# Antibody variants against a DM2 domain-containing protein

The target is a DM2 domain-containing protein from Pseudomonadota: MATKTTEKKAAAPKSAPKKETATKAASGTKPNALQQPLKPSPELAAIVGDNPLPRGEVVSKVWEHIKKHNLQNPENKREILADDKLKKIFGKDKCSMFEMNKHLAAHLKS

We start from this antibody Fv, its heavy chain (HC) and light chain (LC) each numbered sequentially: VH: EVQLVESGGGLVQPGGSLRLSCAASGFTFSKSWMNWVRQAPGKGLEWVGQILDKADNYTTHYAESVKGRFTISRDDSKNSLYLQMNSLKTEDTAVYYCARESPENLGLYYWGQGTTVTVSS VL: DIVMTQTPLSLSVTPGQPASISCKSSQSLFQIYGDFVLNWVLQKPGQSPQRLIYEVSKRASGVPDRFSGSGSGTDFTLKISRVEAEDVGVYYCMQWGRTSTFGQGTKLEIK

Here is the predicted structure of the unmutated complex.
Amino acid sequence: MATKTTEKKAAAPKSAPKKETATKAASGTKPNALQQPLKPSPELAAIVGDNPLPRGEVVSKVWEHIKKHNLQNPENKREILADDKLKKIFGKDKCSMFEMNKHLAAHLKS
Amino acid sequence: EVQLVESGGGLVQPGGSLRLSCAASGFTFSKSWMNWVRQAPGKGLEWVGQILDKADNYTTHYAESVKGRFTISRDDSKNSLYLQMNSLKTEDTAVYYCARESPENLGLYYWGQGTTVTVSS
Amino acid sequence: DIVMTQTPLSLSVTPGQPASISCKSSQSLFQIYGDFVLNWVLQKPGQSPQRLIYEVSKRASGVPDRFSGSGSGTDFTLKISRVEAEDVGVYYCMQWGRTSTFGQGTKLEIK
Repeated sequence: MATKTTEKKAAAPKSAPKKETATKAASGTKPNALQQPLKPSPELAAIVGDNPLPRGEVVSKVWEHIKKHNLQNPENKREILADDKLKKIFGKDKCSMFEMNKHLAAHLKS
Repeated sequence: EVQLVESGGGLVQPGGSLRLSCAASGFTFSKSWMNWVRQAPGKGLEWVGQILDKADNYTTHYAESVKGRFTISRDDSKNSLYLQMNSLKTEDTAVYYCARESPENLGLYYWGQGTTVTVSS
Repeated sequence: DIVMTQTPLSLSVTPGQPASISCKSSQSLFQIYGDFVLNWVLQKPGQSPQRLIYEVSKRASGVPDRFSGSGSGTDFTLKISRVEAEDVGVYYCMQWGRTSTFGQGTKLEIK
């Protein structure tokens, strides 16, 4: 009972698939702002570690933390309810995911 | 019982103006985030813009293709969403849908039936 | 702006066979907003659009379990395990970060 496949998409070499980090397929020509390593503040390092990381990877690790601890507000999924670690970054009990990215940027130094 | 009913579509010449309305019922409109999406004949969906609720200061966002020409507004006392379209171009010819999301259920989960705008000489 | 690119742009499927639609974002959604901003929308012939999948993989109310969504980062997939006649229409992926953008659409037809 062979199932006939649908139209095949064009074959293109794929460099490195991954789930939680940025895909870096064949695009290593110019680093964007999300790829420049930046040093986390001590407060941010409690979530993402001390080593300099690209901004995009910092955002990914913070989202891993948010999902692991169920920190999205079920009444507003764009809103993050800070745990003790995130409160030190936000300076308050909650903020939108857009405001969060501003706080994360303020906790990263080149 | 949730309803979104667009109106105000019609034929207009290039350079003209038109105002679309979307009447809402069956849900708490004042706590919803409202969007306009359009579809040109035979083409795909294109997001036009959105307006958030009072808690977010009625902030608006627009697609680059309509910035400066289109204005989204709402009147929570009338459960109504509006799209003011100025300096219309033939490229603005489309069916215009209003679409609802909410802070607790994001992503356009309810769509109206659409109203047709034709921009033609 | 984040560009959403769908492949294929059309497909013709024998009833009962599977279908798969790819959606790629120009930037990793997980590294900007979290993957949860990825939806799939279906527009059946002559109808207004309807939400099919939200938060990458969650089915909207009334959507049969033969529809599934998956993916992360830049690569997302909608699968239909057994295509039925009522599944005809145009499928769009969509991201709803600060601004929203749709893929070009994939037209599904029954062969």

Every structure and outcome here is a computed prediction, and none has been checked in the laboratory.

## 1. LC Q31T and LC Y33G

We begin with LC Q31T and LC Y33G, a pair predicted to bind more weakly than the starting design. In that parent, LC Q31 rests against target G56, and LC Y33 lies against target M97 and F98. The variant has no reliable pose. Removing an aromatic ring from a hydrophobic patch is a plausible cost, but we cannot separate the two substitutions. We keep the parent.

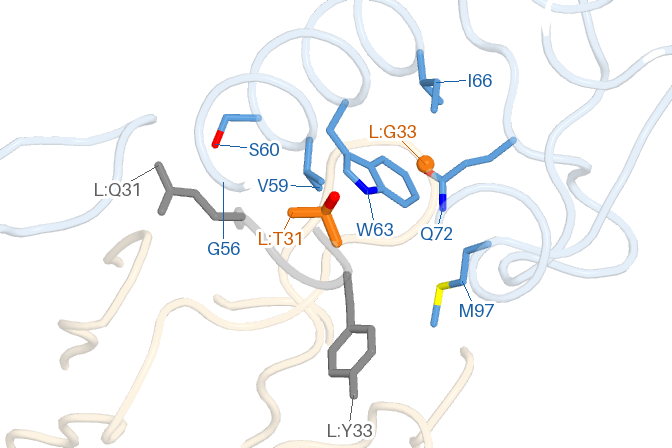
LC Q31T and LC Y33G on the parent's pose near target G56, W63 and M97, with old side chains gray, new ones orange and target residues blue. These views use one predicted model apiece and draw its polar contacts as dashes; the discussion ignores those that don't recur across predictions.

## 2. HC E104A and LC F36N

Next come HC E104A and LC F36N, and together they come out ahead in the prediction. HC 104 touches target E75 before and after, so alanine may relieve repulsion between two acids. LC F36 lay against target W63 and M97, whereas the smaller, polar asparagine just grazes target Q72.

The pose also shifts: LC G34 gains a backbone hydrogen bond to target K67, and LC W96 loses one to target R78. Either substitution could be responsible for the improvement, and both pass into the new parent.

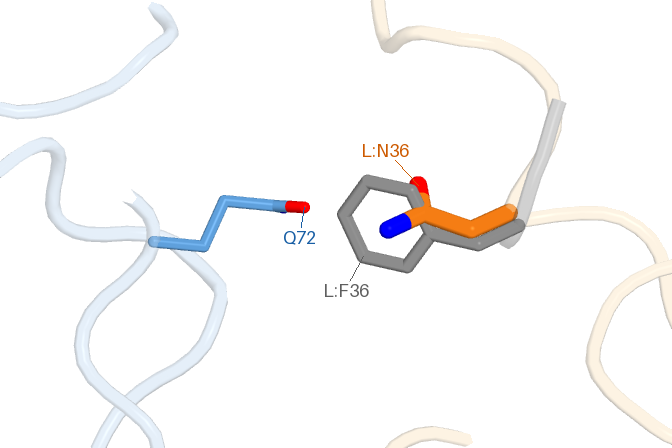
LC F36N beside target Q72, with the old binder laid onto the new pose.

## 3. LC R98I

LC R98I is predicted to be harmful. The arginine, in the third LC loop, leans on target F98, and with isoleucine the complex cannot be placed confidently. Why would a hydrophobic residue fail beside phenylalanine? Perhaps arginine's reach and flat, charged tip suit the ring better than a short, branched chain. Arginine stays.

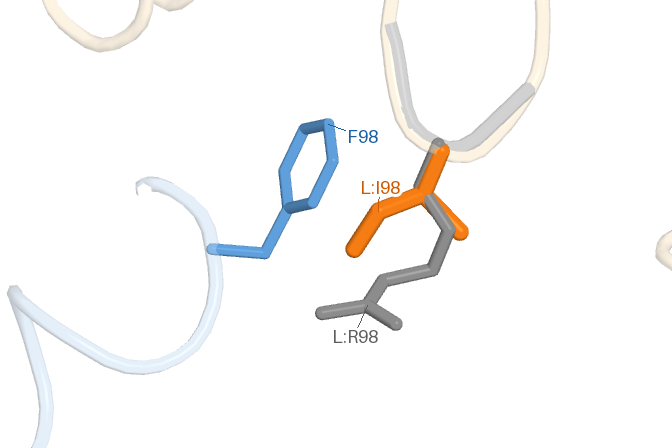
LC R98I on the parent's pose, next to target F98.

## 4. LC F30L

With LC F30L, we expect a weaker binder. This phenylalanine in the first LC loop spans S60, W63 and E64 on a target helix, while leucine reaches only S60. As the pose shifts, LC Y33 loses target M97 and LC G34 loses its bond to target K67. The broad ring seems to help seat the whole loop, and we retain it.

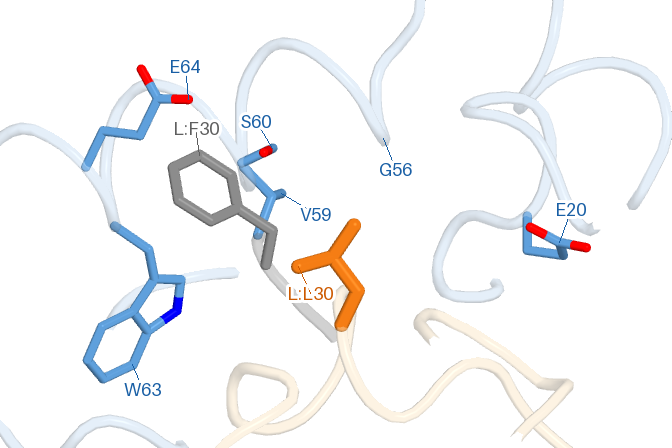
LC F30L with target S60, W63 and E64.

## 5. LC Y33L

LC Y33L comes out far behind in the prediction. Tyrosine contacts target M97 and F98, and the leucine variant yields no dependable pose. Hydrophobicity alone appears insufficient here, possibly because a flat ring fits against methionine and phenylalanine in a way leucine cannot. The parent stands.

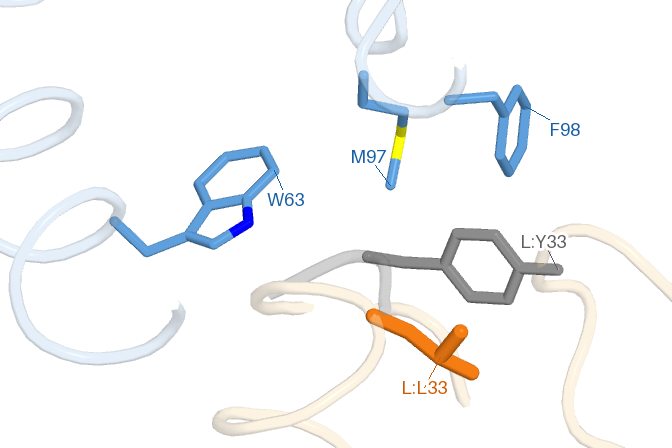
LC Y33L near target W63, M97 and F98.

## 6. LC Y33R

At the same position, LC Y33R is predicted to bind much more weakly. Again, no trustworthy pose tells us what replaces the contacts with target M97 and F98. Arginine has length, but it would bring a charge to this nonpolar spot without replacing the ring. We keep tyrosine.

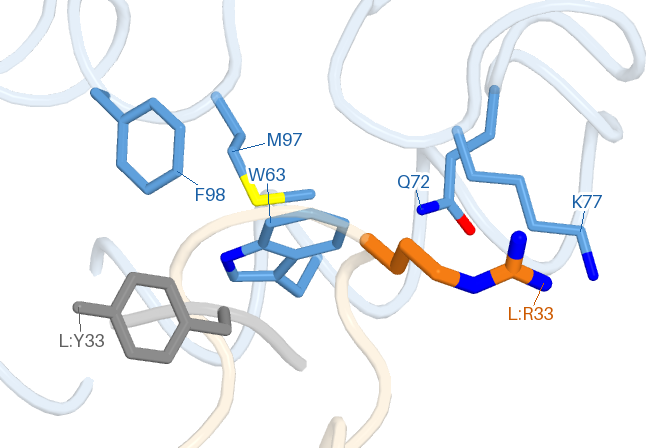
LC Y33R on the parent's pose, among target W63, M97 and F98.

## 7. LC E55L

Moving to the second LC loop, LC E55L is predicted to be very harmful. The glutamate forms a salt bridge with target K77, which leucine cannot make, and the variant's placement is uncertain. LC K58 also sits near that target lysine in the starting design, so the acid may additionally offset two neighbouring positive charges. Glutamate remains.

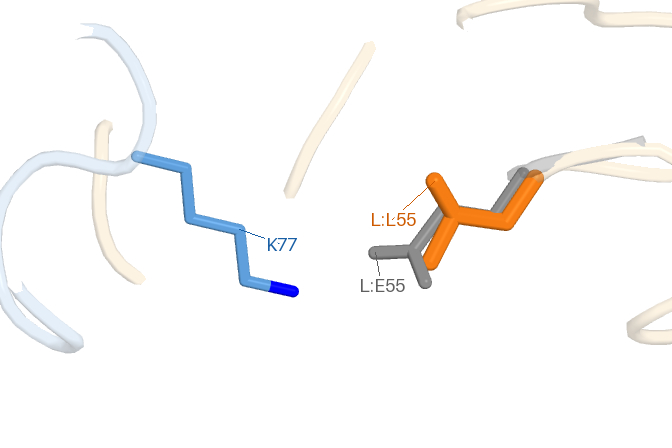
LC E55L on the parent's pose, facing target K77.

## 8. LC Q31L and LC G34S

Combining LC Q31L with LC G34S gives what is expected to be a weaker binder. In the parent, LC Q31 touches target G56, and the backbone of LC G34 bonds to target K67. The variant's contacts cannot be read reliably. Losing either glutamine's polar tip or glycine's flexibility might matter, and neither substitution is carried forward.

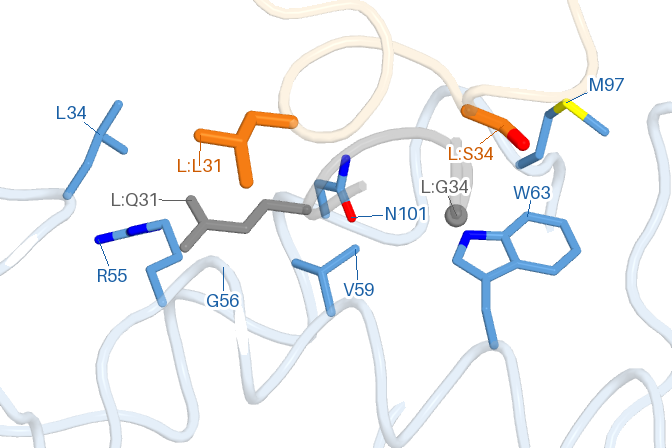
LC Q31L and LC G34S with target G56, V59, W63 and M97.

## 9. LC G34A

LC G34A, on its own, comes out behind in the prediction. Glycine bonds to target K67 through its backbone, which alanine could in principle do too, yet no convincing pose emerges. The loop may need a conformation or a tight space that only glycine tolerates, which would also fit the serine result. We stay with glycine.

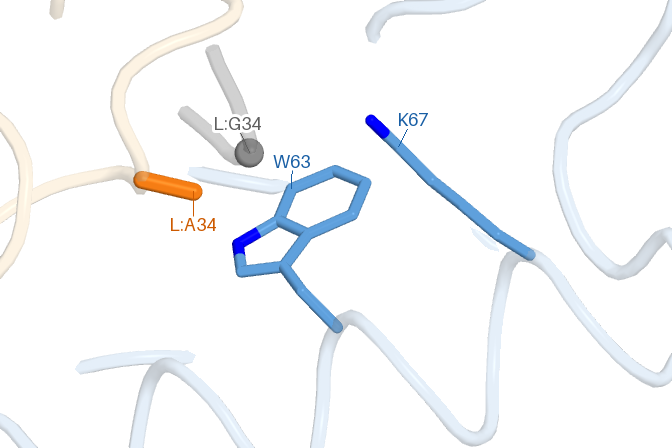
LC G34A near target W63 and K67.

## 10. LC W96T

Back in the third LC loop, LC W96T is predicted to bind more tightly. Tryptophan presses against target R78, whereas threonine only brushes it, and the binder adopts a different pose. Notice that the local contact shrinks, so it does not explain the gain. Removing bulk may let the rest of the interface settle better. This variant becomes the parent.

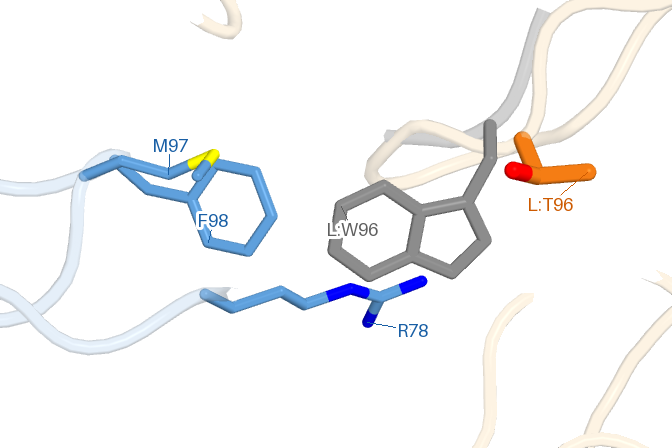
LC W96T with target R78, M97 and F98.

## 11. HC Q50W

HC Q50W, in the second HC loop, is predicted to weaken binding. Glutamine lightly touches target R78, while tryptophan finds no consistent partner. The pose shifts, and LC Q31 loses a hydrogen bond to target S60. The added bulk may displace the binder without offering anything in return, so the parent is unchanged.

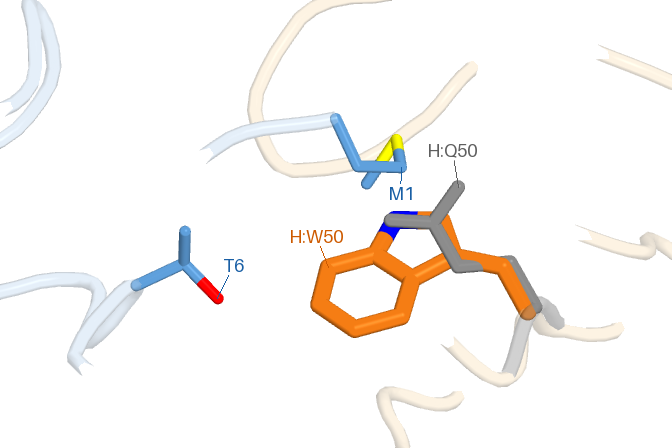
HC Q50W with target M1 and T6, the old binder laid onto the new pose.

## 12. LC T96M and LC G97Q

Together, LC T96M and LC G97Q fall far behind in the prediction. Both parent residues meet target R78, threonine marginally and glycine through a backbone hydrogen bond. The variant cannot be positioned with confidence. Longer side chains could crowd this arginine, although we cannot say which matters more. We keep neither.

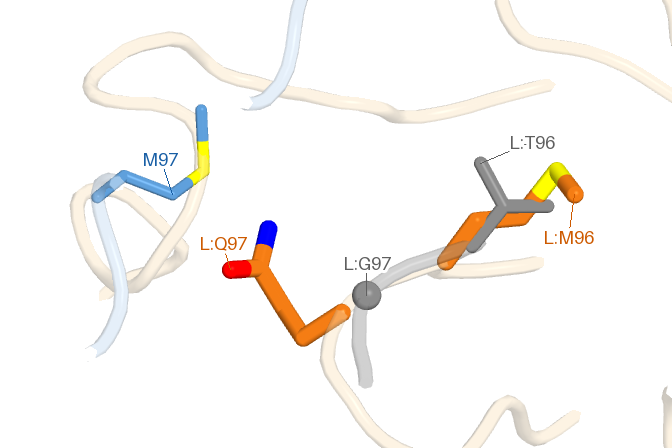
LC T96M and LC G97Q on the parent's pose, near target M97.

## 13. LC I32L

LC I32L is expected to be a much stronger binder. Isoleucine skims target W63 and M97; leucine keeps those light contacts and adds another with target N101 as the pose shifts. That hardly accounts for so large a gain. Moving the side chain's branch away from the backbone may let the first LC loop sit more comfortably. We take this as the parent.

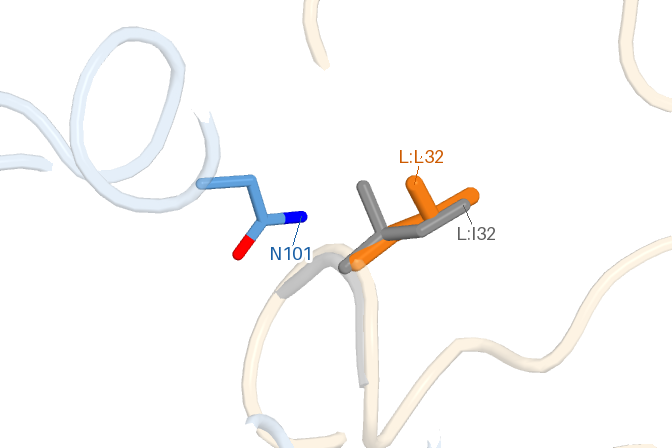
LC I32L beside target N101, with the old binder laid onto the new pose.

## 14. LC Y33H

LC Y33H is predicted to bind far more weakly. Histidine still lies against target M97 and F98, in a shifted pose, so the contacts alone do not explain the loss. Taken with the other replacements here, it suggests that this patch prefers a large, uncharged aromatic ring. Tyrosine stays.

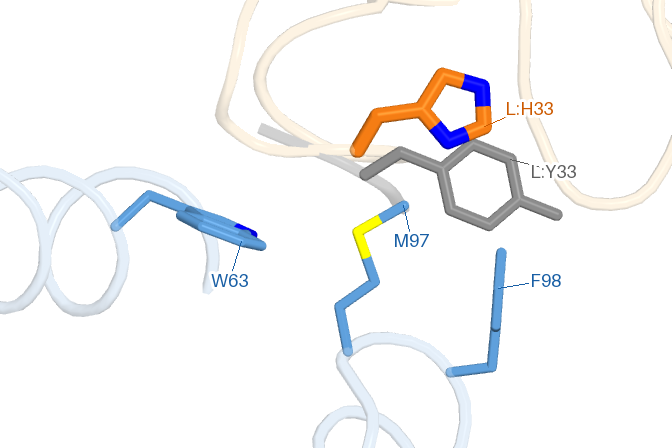
LC Y33H with target W63, M97 and F98.

## 15. LC G97W

LC G97W is predicted to be strongly harmful. Glycine's backbone hydrogen bond to target R78 gives way to tryptophan resting on target F98, and HC E101 gains a salt bridge to target R78. Those new contacts look attractive but apparently do not compensate. A close backbone approach to the arginine may be worth more, and we keep the parent.

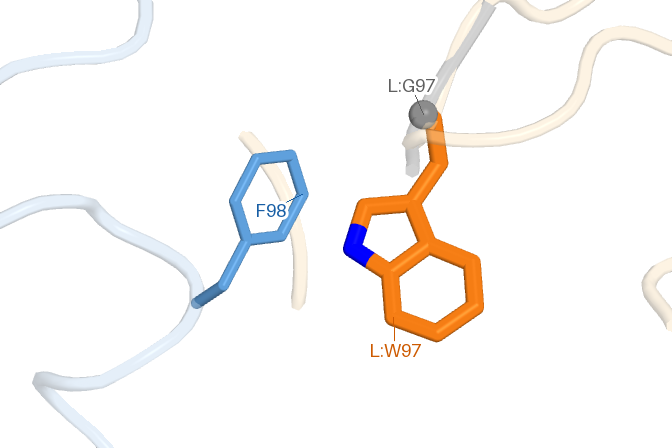
LC G97W next to target F98.

## What this target wants from a binder

The best design is the one from trial 13, carrying HC E104A, LC I32L, LC F36N and LC W96T. It is predicted to bind much more tightly than the start, with a confidently modelled interface.

Here is its sequence: VH: EVQLVESGGGLVQPGGSLRLSCAASGFTFSKSWMNWVRQAPGKGLEWVGQILDKADNYTTHYAESVKGRFTISRDDSKNSLYLQMNSLKTEDTAVYYCARESPANLGLYYWGQGTTVTVSS VL: DIVMTQTPLSLSVTPGQPASISCKSSQSLFQLYGDNVLNWVLQKPGQSPQRLIYEVSKRASGVPDRFSGSGSGTDFTLKISRVEAEDVGVYYCMQTGRTSTFGQGTKLEIK

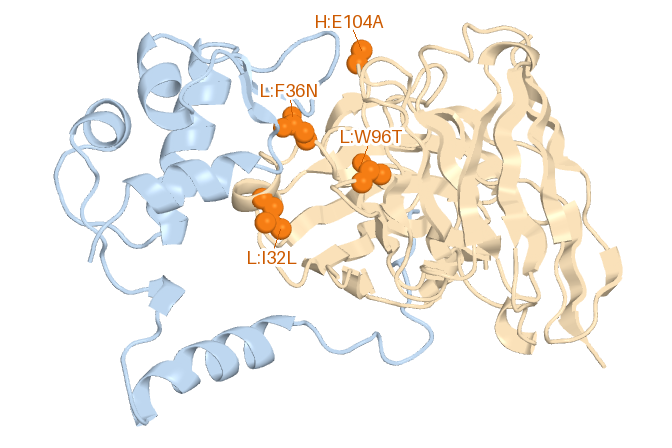
The whole final complex, with the target pale blue, the binder pale orange and side chains that differ from the start as orange spheres.

So what do the predictions favor? First, aromatic rings in the first LC loop: phenylalanine at LC 30 against target S60 and W63, and tyrosine at LC 33 against target M97 and F98. Between them, leucine is preferred to isoleucine at LC 32. Polar contacts surround these rings, with LC Q31 bonding to the backbone of target G56 and LC N36 to target K67 and Q72, though neither position was varied alone.

Second, they favor a close fit to the target loop from E75 to R78. An acid at LC 55 pairs with target K77, while HC Q50 and the backbone of LC G97 bond to target R78, with a small threonine at LC 96. HC A104 meets target E75, but its contribution was never isolated. HC W33, P103 and L106 also line this loop, and the LC framework touches target T3 to E7; no trial probes those contacts.

Finally, the predictions favor keeping glycine at LC 34 and LC 97, and arginine at LC 98 against target F98. They argue against trading the aromatic rings for smaller or charged side chains, removing the acid opposite target K77, or adding bulk around target R78.